# Side-chain swaps in a minibinder against a helix-turn-helix protein

The starting design is a 93-residue minibinder with three helices. Its target is a sigma factor-like helix-turn-helix DNA-binding protein from Anaerosolibacter sp., possibly a single domain of that protein. All structures and binding effects here are computed, and none of the binders has been made or measured.

Target sequence: MEIRMRLSDSYMDLCNSIDAWKARLEGYKGELKVLTRLARLDGPSDIKAVNYSEVRSGGFVQMPFLEALERIQKIKSHILLHEEAIAHLEETKRKMEEKVSQLSGIENQVVYMRDFQKKKLIEIADELGYSYDYIREISAKARRKAAQEKKK

Starting design: SIEELLEELVELIYKVLSILGKIHGNSEEEVIELFKKMVANLAEDIEEIEENFPGEDAEELIEAWLRALIKQAKEDLKEAEEELEEFEEEEEQ

This is the structural model for those sequences.
């Protein structure tokens, strides 16, 4: 019980972290789109054209080109960083899901597969190598325990 | 190793910047200054990863991230080399 509860809290924290990283990723993608669109308003559509479209008064054409290039590449680097971080966190999430499915006796495995993985009892029985009737009894036992906890 | 990946990445970045600087008429000193800034940006990103992830996880993430950047830089180099060929043909006319 405690291990399952603590993993569940850690799992929800991980899910929230993934959502936060994904939100920042979408923000950087939006920023890149805006920066690229502003560059295209004055010239062709590639990175070379961005450099020409950043022409400023005062004769500093080369400096605006390199400055725009740096800003675009920094945002692209951040996008890649966030994509790799999200992939790492998703793998950690998958490992936690597997670990939870292996914790404690058959009753917890059945509850996990039924409620978390949304599998039907016949599928659970097949995967665990037990009869359907046995798994049904386990599932019913777990439901009675949950109902008793609510009355407290 | 992270050091080997970083060395490969910065070499690719410099090649791309040198080509784009030639096409767009930037001095070698301007290209070098941008290169240094991009390297500093990479160092800041590495620090950010190390601040947000435990040591072994940070190492794995930095390595995966550097490999992704290297892949992007190789594509950028190919495109820059194609642009250079076009640029040199136009100058000969």
């Amino acid at each position: 019980m405690e291990i399952r509860m603590r993993l569940s809290d850690s799992y929800m924290d991980l899910c929230n972290s993934i959502d936060a990283w994904k939100a920042r990723l979408e923000g950087y993608k939006g920023e890149l789109k805006v920066l690229t669109r502003l560059a295209r308003l004055d010239g062709p559509s590639d990175i070379k054209a961005v450099n020409y479209s950043e022409v400023r008064s005062g004769g500093f054409v080369q400096m605006p080109f390199l400055e725009a290039l740096e800003r675009i590449q920094k945002i692209k680097s951040h996008i890649l960083l966030h994509e790799e971080a999200i992939a790492h966190l998703e793998e950690t999430k998958r490992k936690m899901e597997e670990k939870v499915s292996q914790l404690s006796g058959i009753e917890n495995q059945v509850v996990y597969m039924r409620d978390f993985q949304k599998k039907k009892l016949i599928e659970i029985a097949d995967e665990l190598g037990y009869s359907y009737d046995y798994i049904r009894e386990i599932s019913a036992k777990a439901r009675r325990k949950a109902a008793q906890e609510k009355k407290k | 190793s992270i050091e080997e990946l970083l060395e490969e990445l910065v070499e690719l970045i410099y090649k791309v910047l040198s080509i784009l600087g030639k096409i767009h008429g930037n001095s070698e000193e301007e290209v070098i200054e941008l290169f240094k800034k991009m390297v500093a940006n990479l160092a800041e990103d590495i620090e950010e990863i190390e601040e947000n992830f435990p040591g072994e996880d940070a190492e794995e993430l930095i390595e995966a991230w550097l490999r992704a950047l290297i892949k992007q830089a190789k594509e950028d180099l190919k495109e820059a080399e194609e642009e250079l060929e076009e640029f040199e043909e136009e100058e000969e006319q």

The binder lies along a helical stretch of the target running from Phe65 to Leu89. At one end, binder Leu20 and His24 rest on target Phe65, and binder Asn26 and Leu34 meet target Leu66. Binder helix 2 follows this stretch, with Asn41 hydrogen bonding to target Glu70 and Asp45 to target Ser77 and His78.

Helix 3 runs alongside, bringing binder Trp65 and Leu69 against target Leu80. At the far end, the binder's loop residue Phe53 sits among target Trp21, Ala85, His88 and Leu89.

## The core and margins of the interface

The first candidate carries p.Leu61Glu, and the predicted effect is strongly negative. In the starting design, this helix 3 leucine lies against target Glu84 and Ala85. With glutamate, no reliable bound arrangement emerges, so the new contacts are unknown. A likely explanation is that the swap removes a nonpolar surface and puts a negative charge beside the target's own Glu84.

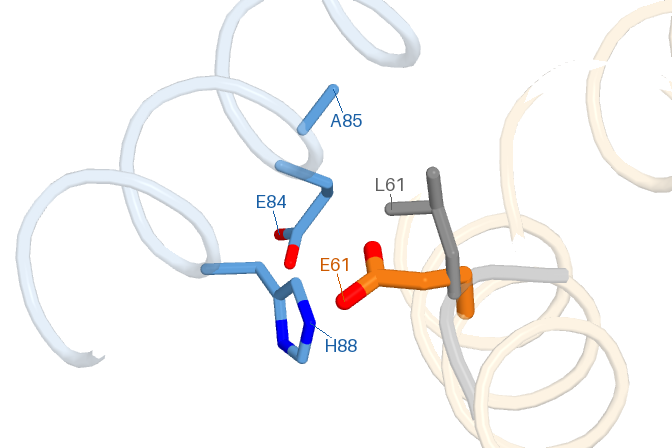
Binder swap p.Leu61Glu near target Glu84, Ala85 and His88, with the old side chain in gray, the new one in orange and target residues in blue. The close-ups each come from a single predicted structure, whose polar contacts are dashed; the text follows the consensus of the predictions, so the two can differ.

With p.Val31Asp in helix 2, predicted binding is essentially unchanged. The valine only grazes target Leu66, and the aspartate makes no lasting contact with the target. Binder Leu20 and Met38 gain contact with target Leu69, without evident benefit. Position 31 seems peripheral enough to tolerate a charge.

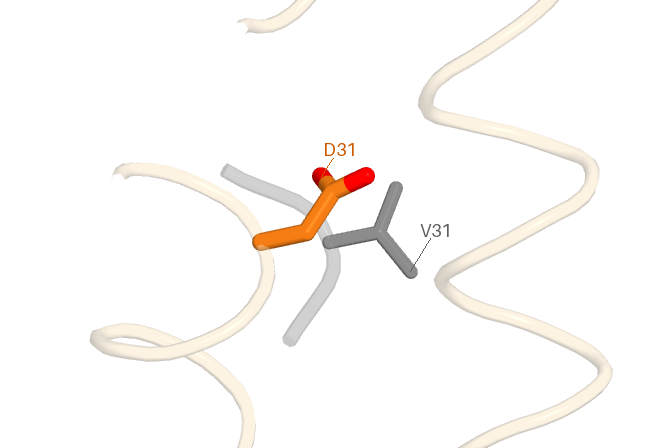
Binder swap p.Val31Asp, with no target residue near enough to be drawn.

The swap p.Glu83Leu has a neutral predicted effect. The original glutamate, in helix 3, brushes target Lys48, while the leucine has no consistent partner. Any attraction between the opposite charges apparently contributes little.

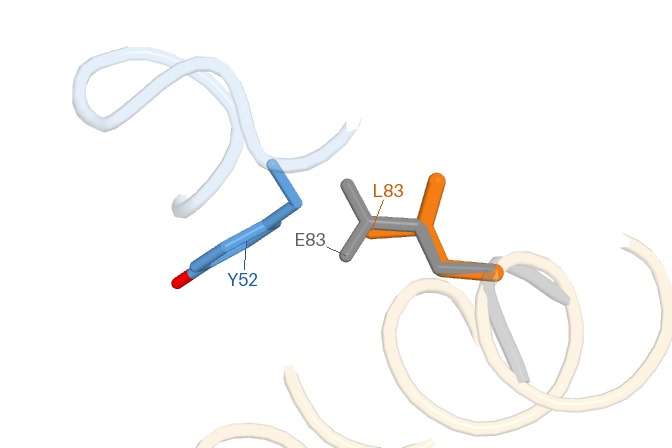
Binder swap p.Glu83Leu near target Tyr52, with the old binder superimposed on the new pose.

A larger residue at the same position, p.Glu83Trp, is expected to give neither a stronger nor a weaker binder. The tryptophan also loses the faint contact with target Lys48 and settles against nothing else on the target. Nonpolar bulk generally helps only when it has a surface to cover, and neither replacement seems to find one.

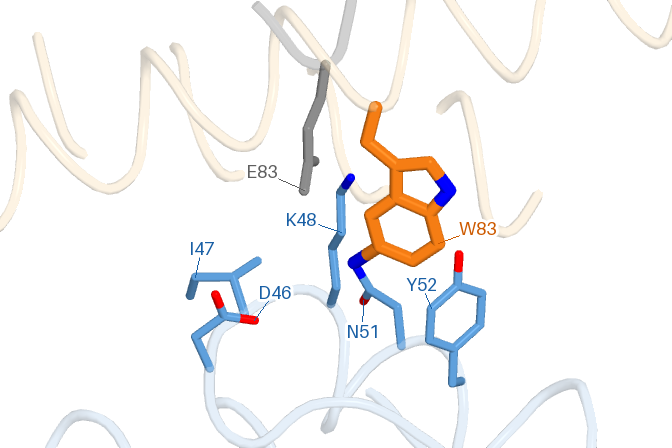
Binder swap p.Glu83Trp with target Asp46, Ile47, Lys48, Asn51 and Tyr52.

## Along the target helix

The next candidate combines p.Glu30Gln, p.Ile49Leu and p.Gln72Phe, and its predicted binding matches that of the best design so far, still the starting sequence. Binder position 30 remains at the fringe of target Leu66, and leucine at 49 covers target Leu81 as isoleucine does.

Binder Gln72 skims target Gln73, Lys76 and Leu80, whereas the phenylalanine rests properly on Leu80. Binder Leu61 also reaches target His88. An aromatic ring is a reasonable partner for leucine, but the added packing brings no net gain in this combination.

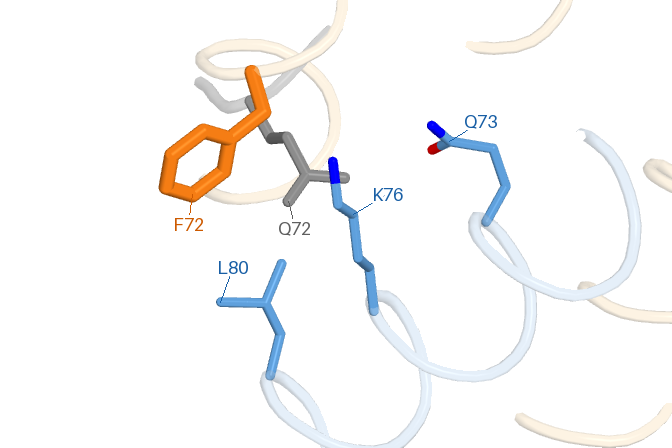
Binder swap p.Gln72Phe with target Gln73, Lys76 and Leu80.

Together, p.Asp57Ser, p.Leu69Ile and p.Gln72Glu have no appreciable predicted effect. Binder Asp57 leans on target His88, and the serine hydrogen bonds to it instead. Isoleucine at binder position 69, branched closer to the backbone, keeps only a light touch on target Ser77 and Leu80, which the leucine covers. Binder Glu72 retains just a marginal contact with target Leu80. A gain and a loss may cancel, or each swap may matter little.

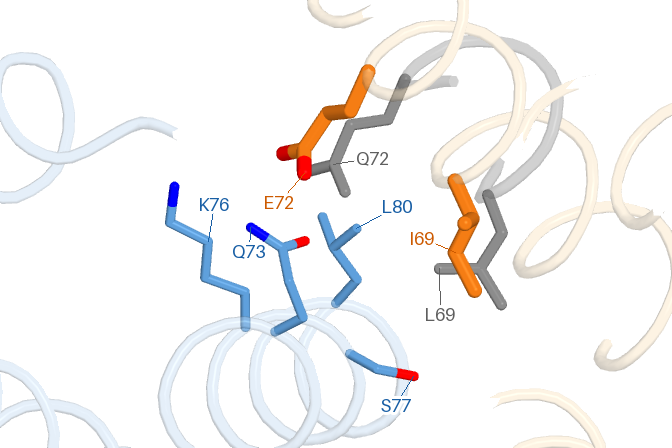
Binder swaps p.Leu69Ile and p.Gln72Glu with target Gln73, Lys76, Ser77 and Leu80.

Predicted binding holds steady with p.Asn41Leu in helix 2. The asparagine hydrogen bonds to target Glu70 and lies against target Lys74. Leucine cannot make that bond but keeps the lysine contact, plausibly along the lysine's hydrocarbon stem. The hydrogen bond therefore appears dispensable.

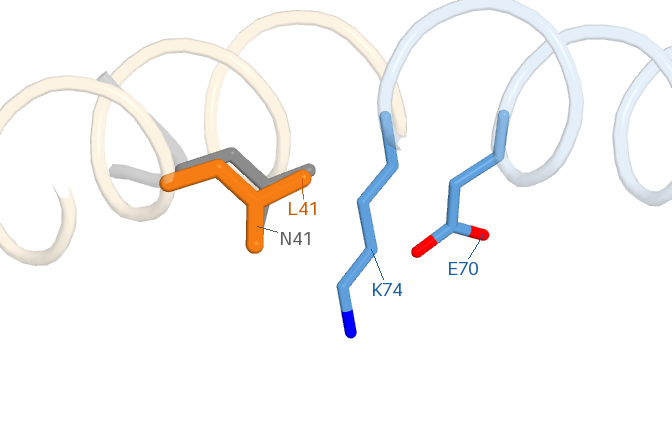
Binder swap p.Asn41Leu with target Glu70 and Lys74.

The conservative swap p.Asp45Glu is also neutral in the prediction. The aspartate hydrogen bonds to target Ser77 and His78 and touches target Leu81. Glutamate, one carbon longer, keeps the bond to Ser77, merely rests against His78 and loses Leu81. This polar patch seems to accept either length of acidic side chain.

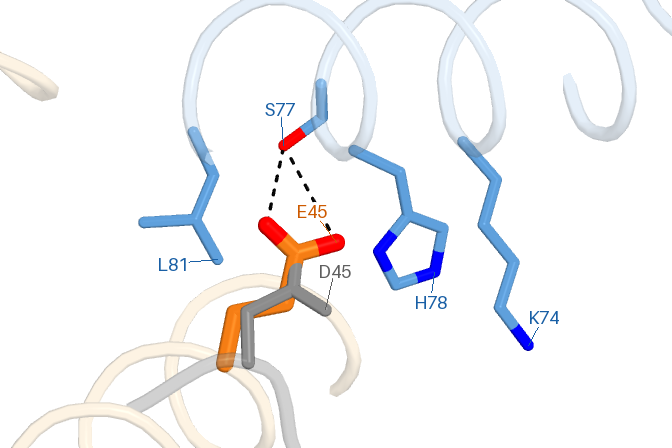
Binder swap p.Asp45Glu with target Lys74, Ser77, His78 and Leu81.

The candidate with p.Asp57Glu is expected to bind about as well as the best design so far. The longer side chain, in helix 3, preserves the packing on target His88 and adds a hydrogen bond to it. Serine at this position also forms such a bond without an overall gain, perhaps because water competes well for polar groups at the edge of an interface.

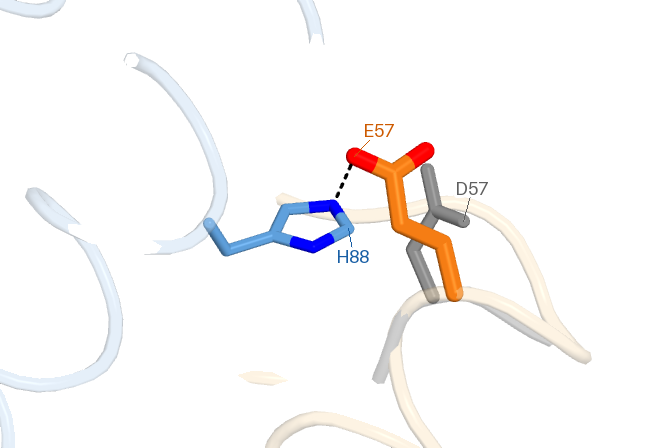
Binder swap p.Asp57Glu with target His88.

## The patches around target Glu70 and Glu84

For p.Leu34Met, p.Ala64Val and p.Leu69Ile together, the predicted effect is negligible. Methionine keeps the leucine's contacts with target Leu66 and Glu70 and extends to target Glu67. Valine at binder position 64 presses on target Glu84, which alanine hardly reaches, while binder Ile69 again loosens the contact with target Ser77 and Leu80.

Nearby, binder Lys37 forms a salt bridge with target Glu70, and binder Met38 moves from target Gln73 to target Leu69 and Glu70. Despite this rearrangement, the swaps are not carried forward.

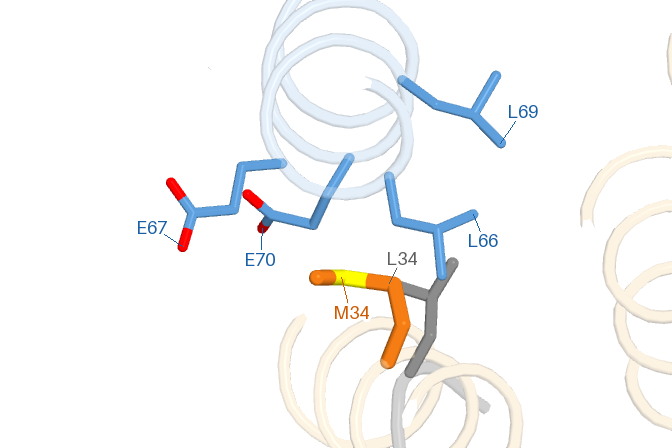
Binder swap p.Leu34Met with target Leu66, Glu67, Leu69 and Glu70.

Introducing p.Ala68Leu in helix 3 leaves predicted binding where it was. The alanine lies just within reach of target Leu80 and Glu84, and the leucine packs against Glu84. As with valine at binder position 64, extra nonpolar surface against this charged residue seems to offer little.

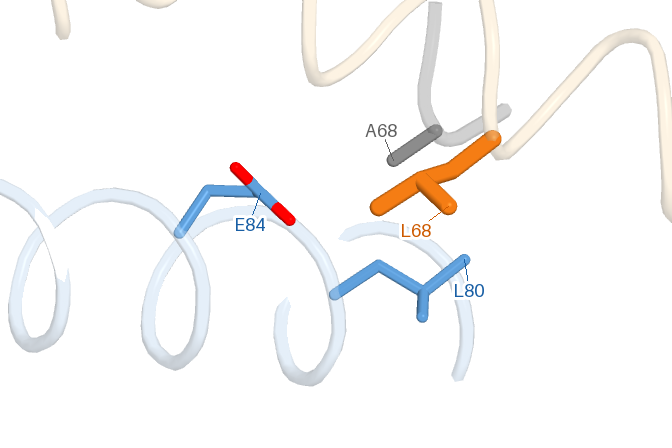
Binder swap p.Ala68Leu with target Leu80 and Glu84.

The candidate carrying p.Leu34Ser is expected to be a stronger binder and becomes the best design so far. Like the leucine, this helix 2 serine contacts target Leu66 and Glu70, but its hydroxyl also hydrogen bonds to Glu70. The binder shifts on the target: binder Leu20 and Met38 gain target Leu69, Met38 also meets Glu70, and binder Asn41 gives up its bond to Glu70.

A small hydrogen-bond donor plausibly suits the glutamate better than leucine or methionine and lets the helix reseat. The new contacts with target Leu69 are unlikely to be the whole explanation, since they also appear with p.Val31Asp. Subsequent candidates are built on Ser34.

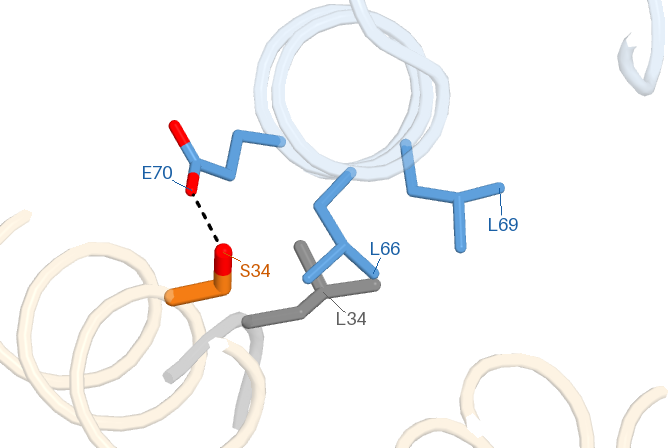
Binder swap p.Leu34Ser with target Leu66, Leu69 and Glu70.

## The face from target Ser77 to Trp21

On this background, p.Asn52Gln makes little predicted difference. The asparagine, at the end of helix 2, lies against target Trp21, which the glutamine only brushes. Binder Leu61 gains target Leu81, while binder Asn41, Asp45 and Phe53 lose their packing on target Lys74, Leu81 and Ala85, respectively. The contacts do not explain why these losses cost so little.

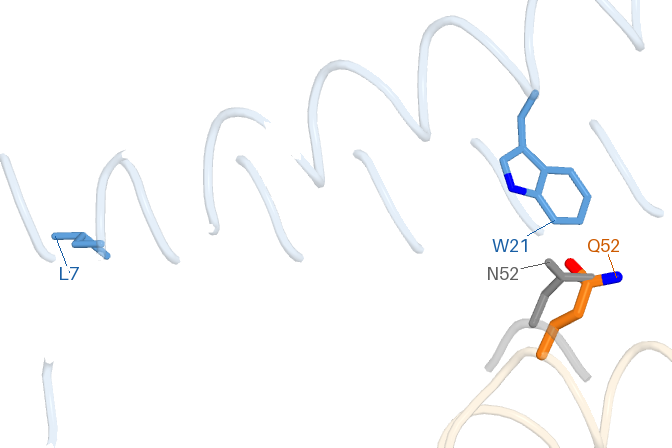
Binder swap p.Asn52Gln with target Leu7 and Trp21.

The next candidate has three swaps in helix 3, p.Leu61Val, p.Trp65Phe and p.Glu75Lys, and the predicted effect is positive. It replaces the best design so far, and all three are kept alongside Ser34.

Binder Val61 contacts target His88, in place of the leucine's contacts with Glu84 and Ala85. Binder Trp65 covers target Leu80 and Leu81 and hydrogen bonds to the backbone of Ser77. Phenylalanine cannot form that bond, but it packs on all of these residues. Binder position 75 has no stable target contact with either charge, and binder Gln72 loses contact with target Lys76.

Smaller side chains that remain nonpolar may let helix 3 fit more comfortably. No swap is tested alone, however, so the gain belongs to the set.

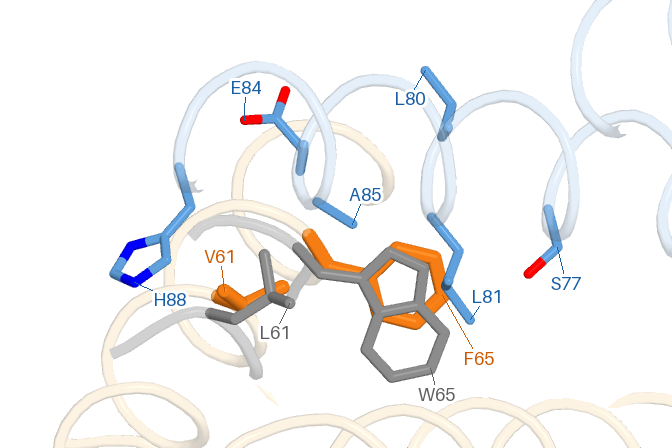
Binder swaps p.Trp65Phe and p.Leu61Val with target Ser77, Leu80, Leu81, Glu84, Ala85 and His88.

Adding p.Ile13Gln, p.Asn52Gln and p.Glu85Ala yields a candidate with much the same predicted binding. Binder position 13, in helix 1, goes from no regular contact to a glancing one with target Gln73. Binder Gln52 here preserves the packing on target Trp21, and binder position 85 stays out of the interface. Binder Ala68 gains target Glu84, and binder Gln72 gains target Lys76 and Leu80, but these additions bring no advantage and the swaps are dropped.

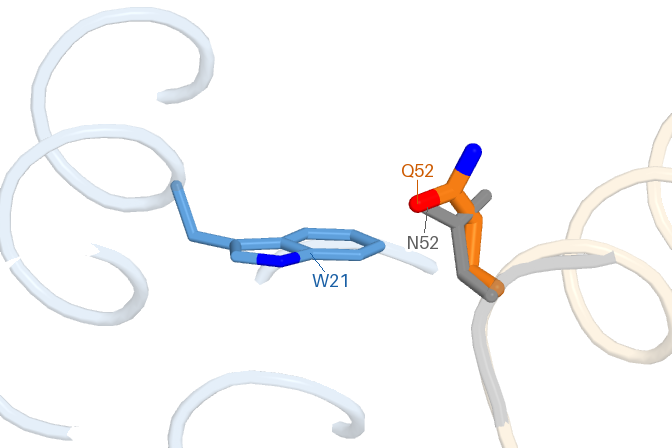
Binder swap p.Asn52Gln with target Trp21.

## Contacts on binder helices 2 and 3

With p.Ser34Asp, p.Asp76Glu and p.Glu86Thr, the candidate is expected to be a much weaker binder. In the best design so far, Ser34 touches target Leu66 and bonds to target Glu70, Asp76 rests on target Tyr52, and Glu86 has no persistent target partner. The variant cannot be placed on the target with confidence.

Repulsion is a plausible cause, because aspartate at 34 replaces a hydrogen-bond donor with a negative charge facing Glu70. The other two swaps may also contribute.

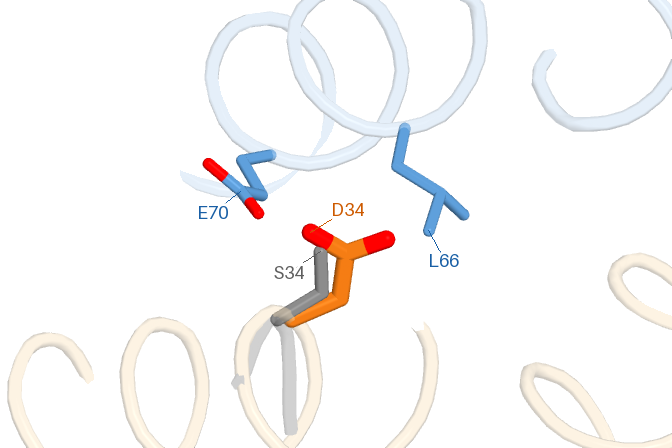
Binder swap p.Ser34Asp with target Leu66 and Glu70, with the variant superimposed on the earlier design's pose.

The single swap p.Asn41Asp has no clear predicted effect. Both side chains lie against target Lys74, and no salt bridge appears despite the opposite charges. Taken with the earlier leucine, this suggests that binder position 41 is tolerant of quite different chemistries.

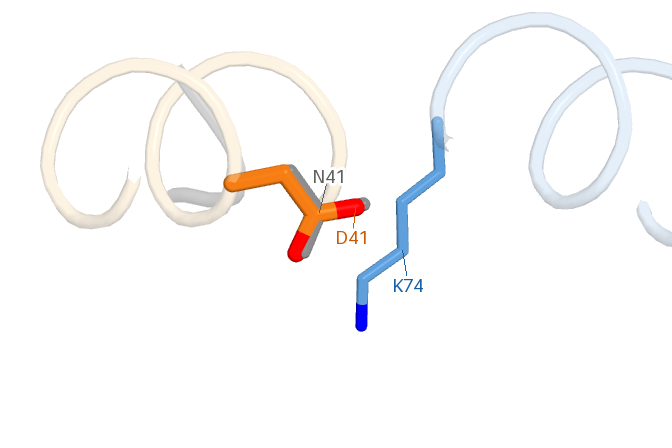
Binder swap p.Asn41Asp with target Lys74.

For p.Met38Ala, p.Val61Ser and p.Phe65Leu, the predicted effect is negative by a wide margin. In the best design so far, Met38 spans target Leu69, Glu70 and Gln73, Val61 meets target His88, and Phe65 covers target Ser77, Leu80 and Leu81. No dependable complex is obtained for the variant.

Each swap removes nonpolar surface, so the combination probably leaves gaps along both helices, although the individual costs cannot be separated. The result is consistent with p.Leu61Glu, which also makes position 61 polar.

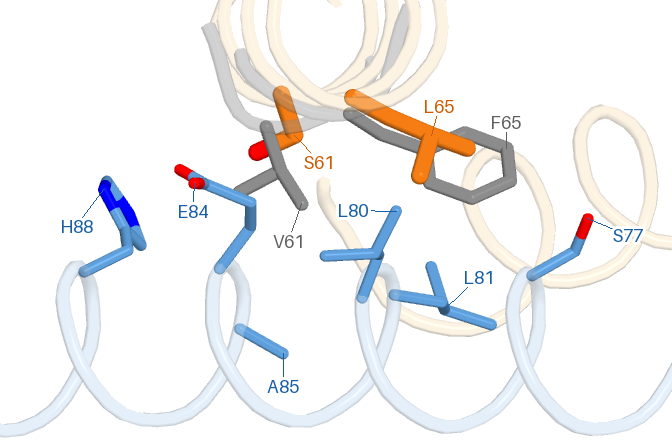
Binder swaps p.Phe65Leu and p.Val61Ser with target Ser77, Leu80, Leu81, Glu84, Ala85 and His88.

## The resulting complex

The best design overall carries p.Leu34Ser, p.Leu61Val, p.Trp65Phe and p.Glu75Lys. It is expected to be a much stronger binder than the starting design, and its interface is modelled with confidence. It also engages a target loop, with binder Val16, Leu20 and Asp76 against target Tyr52 and binder Glu83 hydrogen bonded to target Ser53.

Final design: SIEELLEELVELIYKVLSILGKIHGNSEEEVIESFKKMVANLAEDIEEIEENFPGEDAEEVIEAFLRALIKQAKKDLKEAEEELEEFEEEEEQ

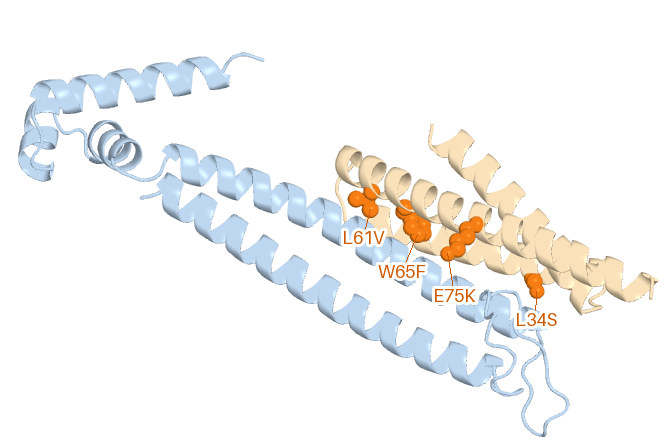
The whole final complex, with the target in pale blue, the binder in pale orange and side chains that differ from the start as orange spheres.

## What the target wants from a binder

The predictions favor nonpolar side chains along the target helix. These include binder Leu20 on target Phe65 and Leu69, a long residue such as binder Met38 beside it, and binder Ile49, Phe65 and Leu69 over target Leu80 and Leu81. Binder Phe53 caps the patch around target Trp21, although it is never varied. Position 61 appears to need a hydrophobic residue, and the favored combination pairs valine there with phenylalanine at 65.

Among polar contacts, the predictions favor a small, uncharged donor at binder position 34, facing target Glu70. Either acidic residue serves at position 45, opposite target Ser77 and His78. Binder positions 31, 41, 52, 57 and 83 tolerate the replacements tried, and added bulk at 64, 68 or 72 brings no predicted gain.

The main features to avoid are a negative charge at binder position 61, near target Glu84, and probably one at position 34, near target Glu70. The predictions also disfavor trimming the nonpolar side chains at 38, 61 and 65 together.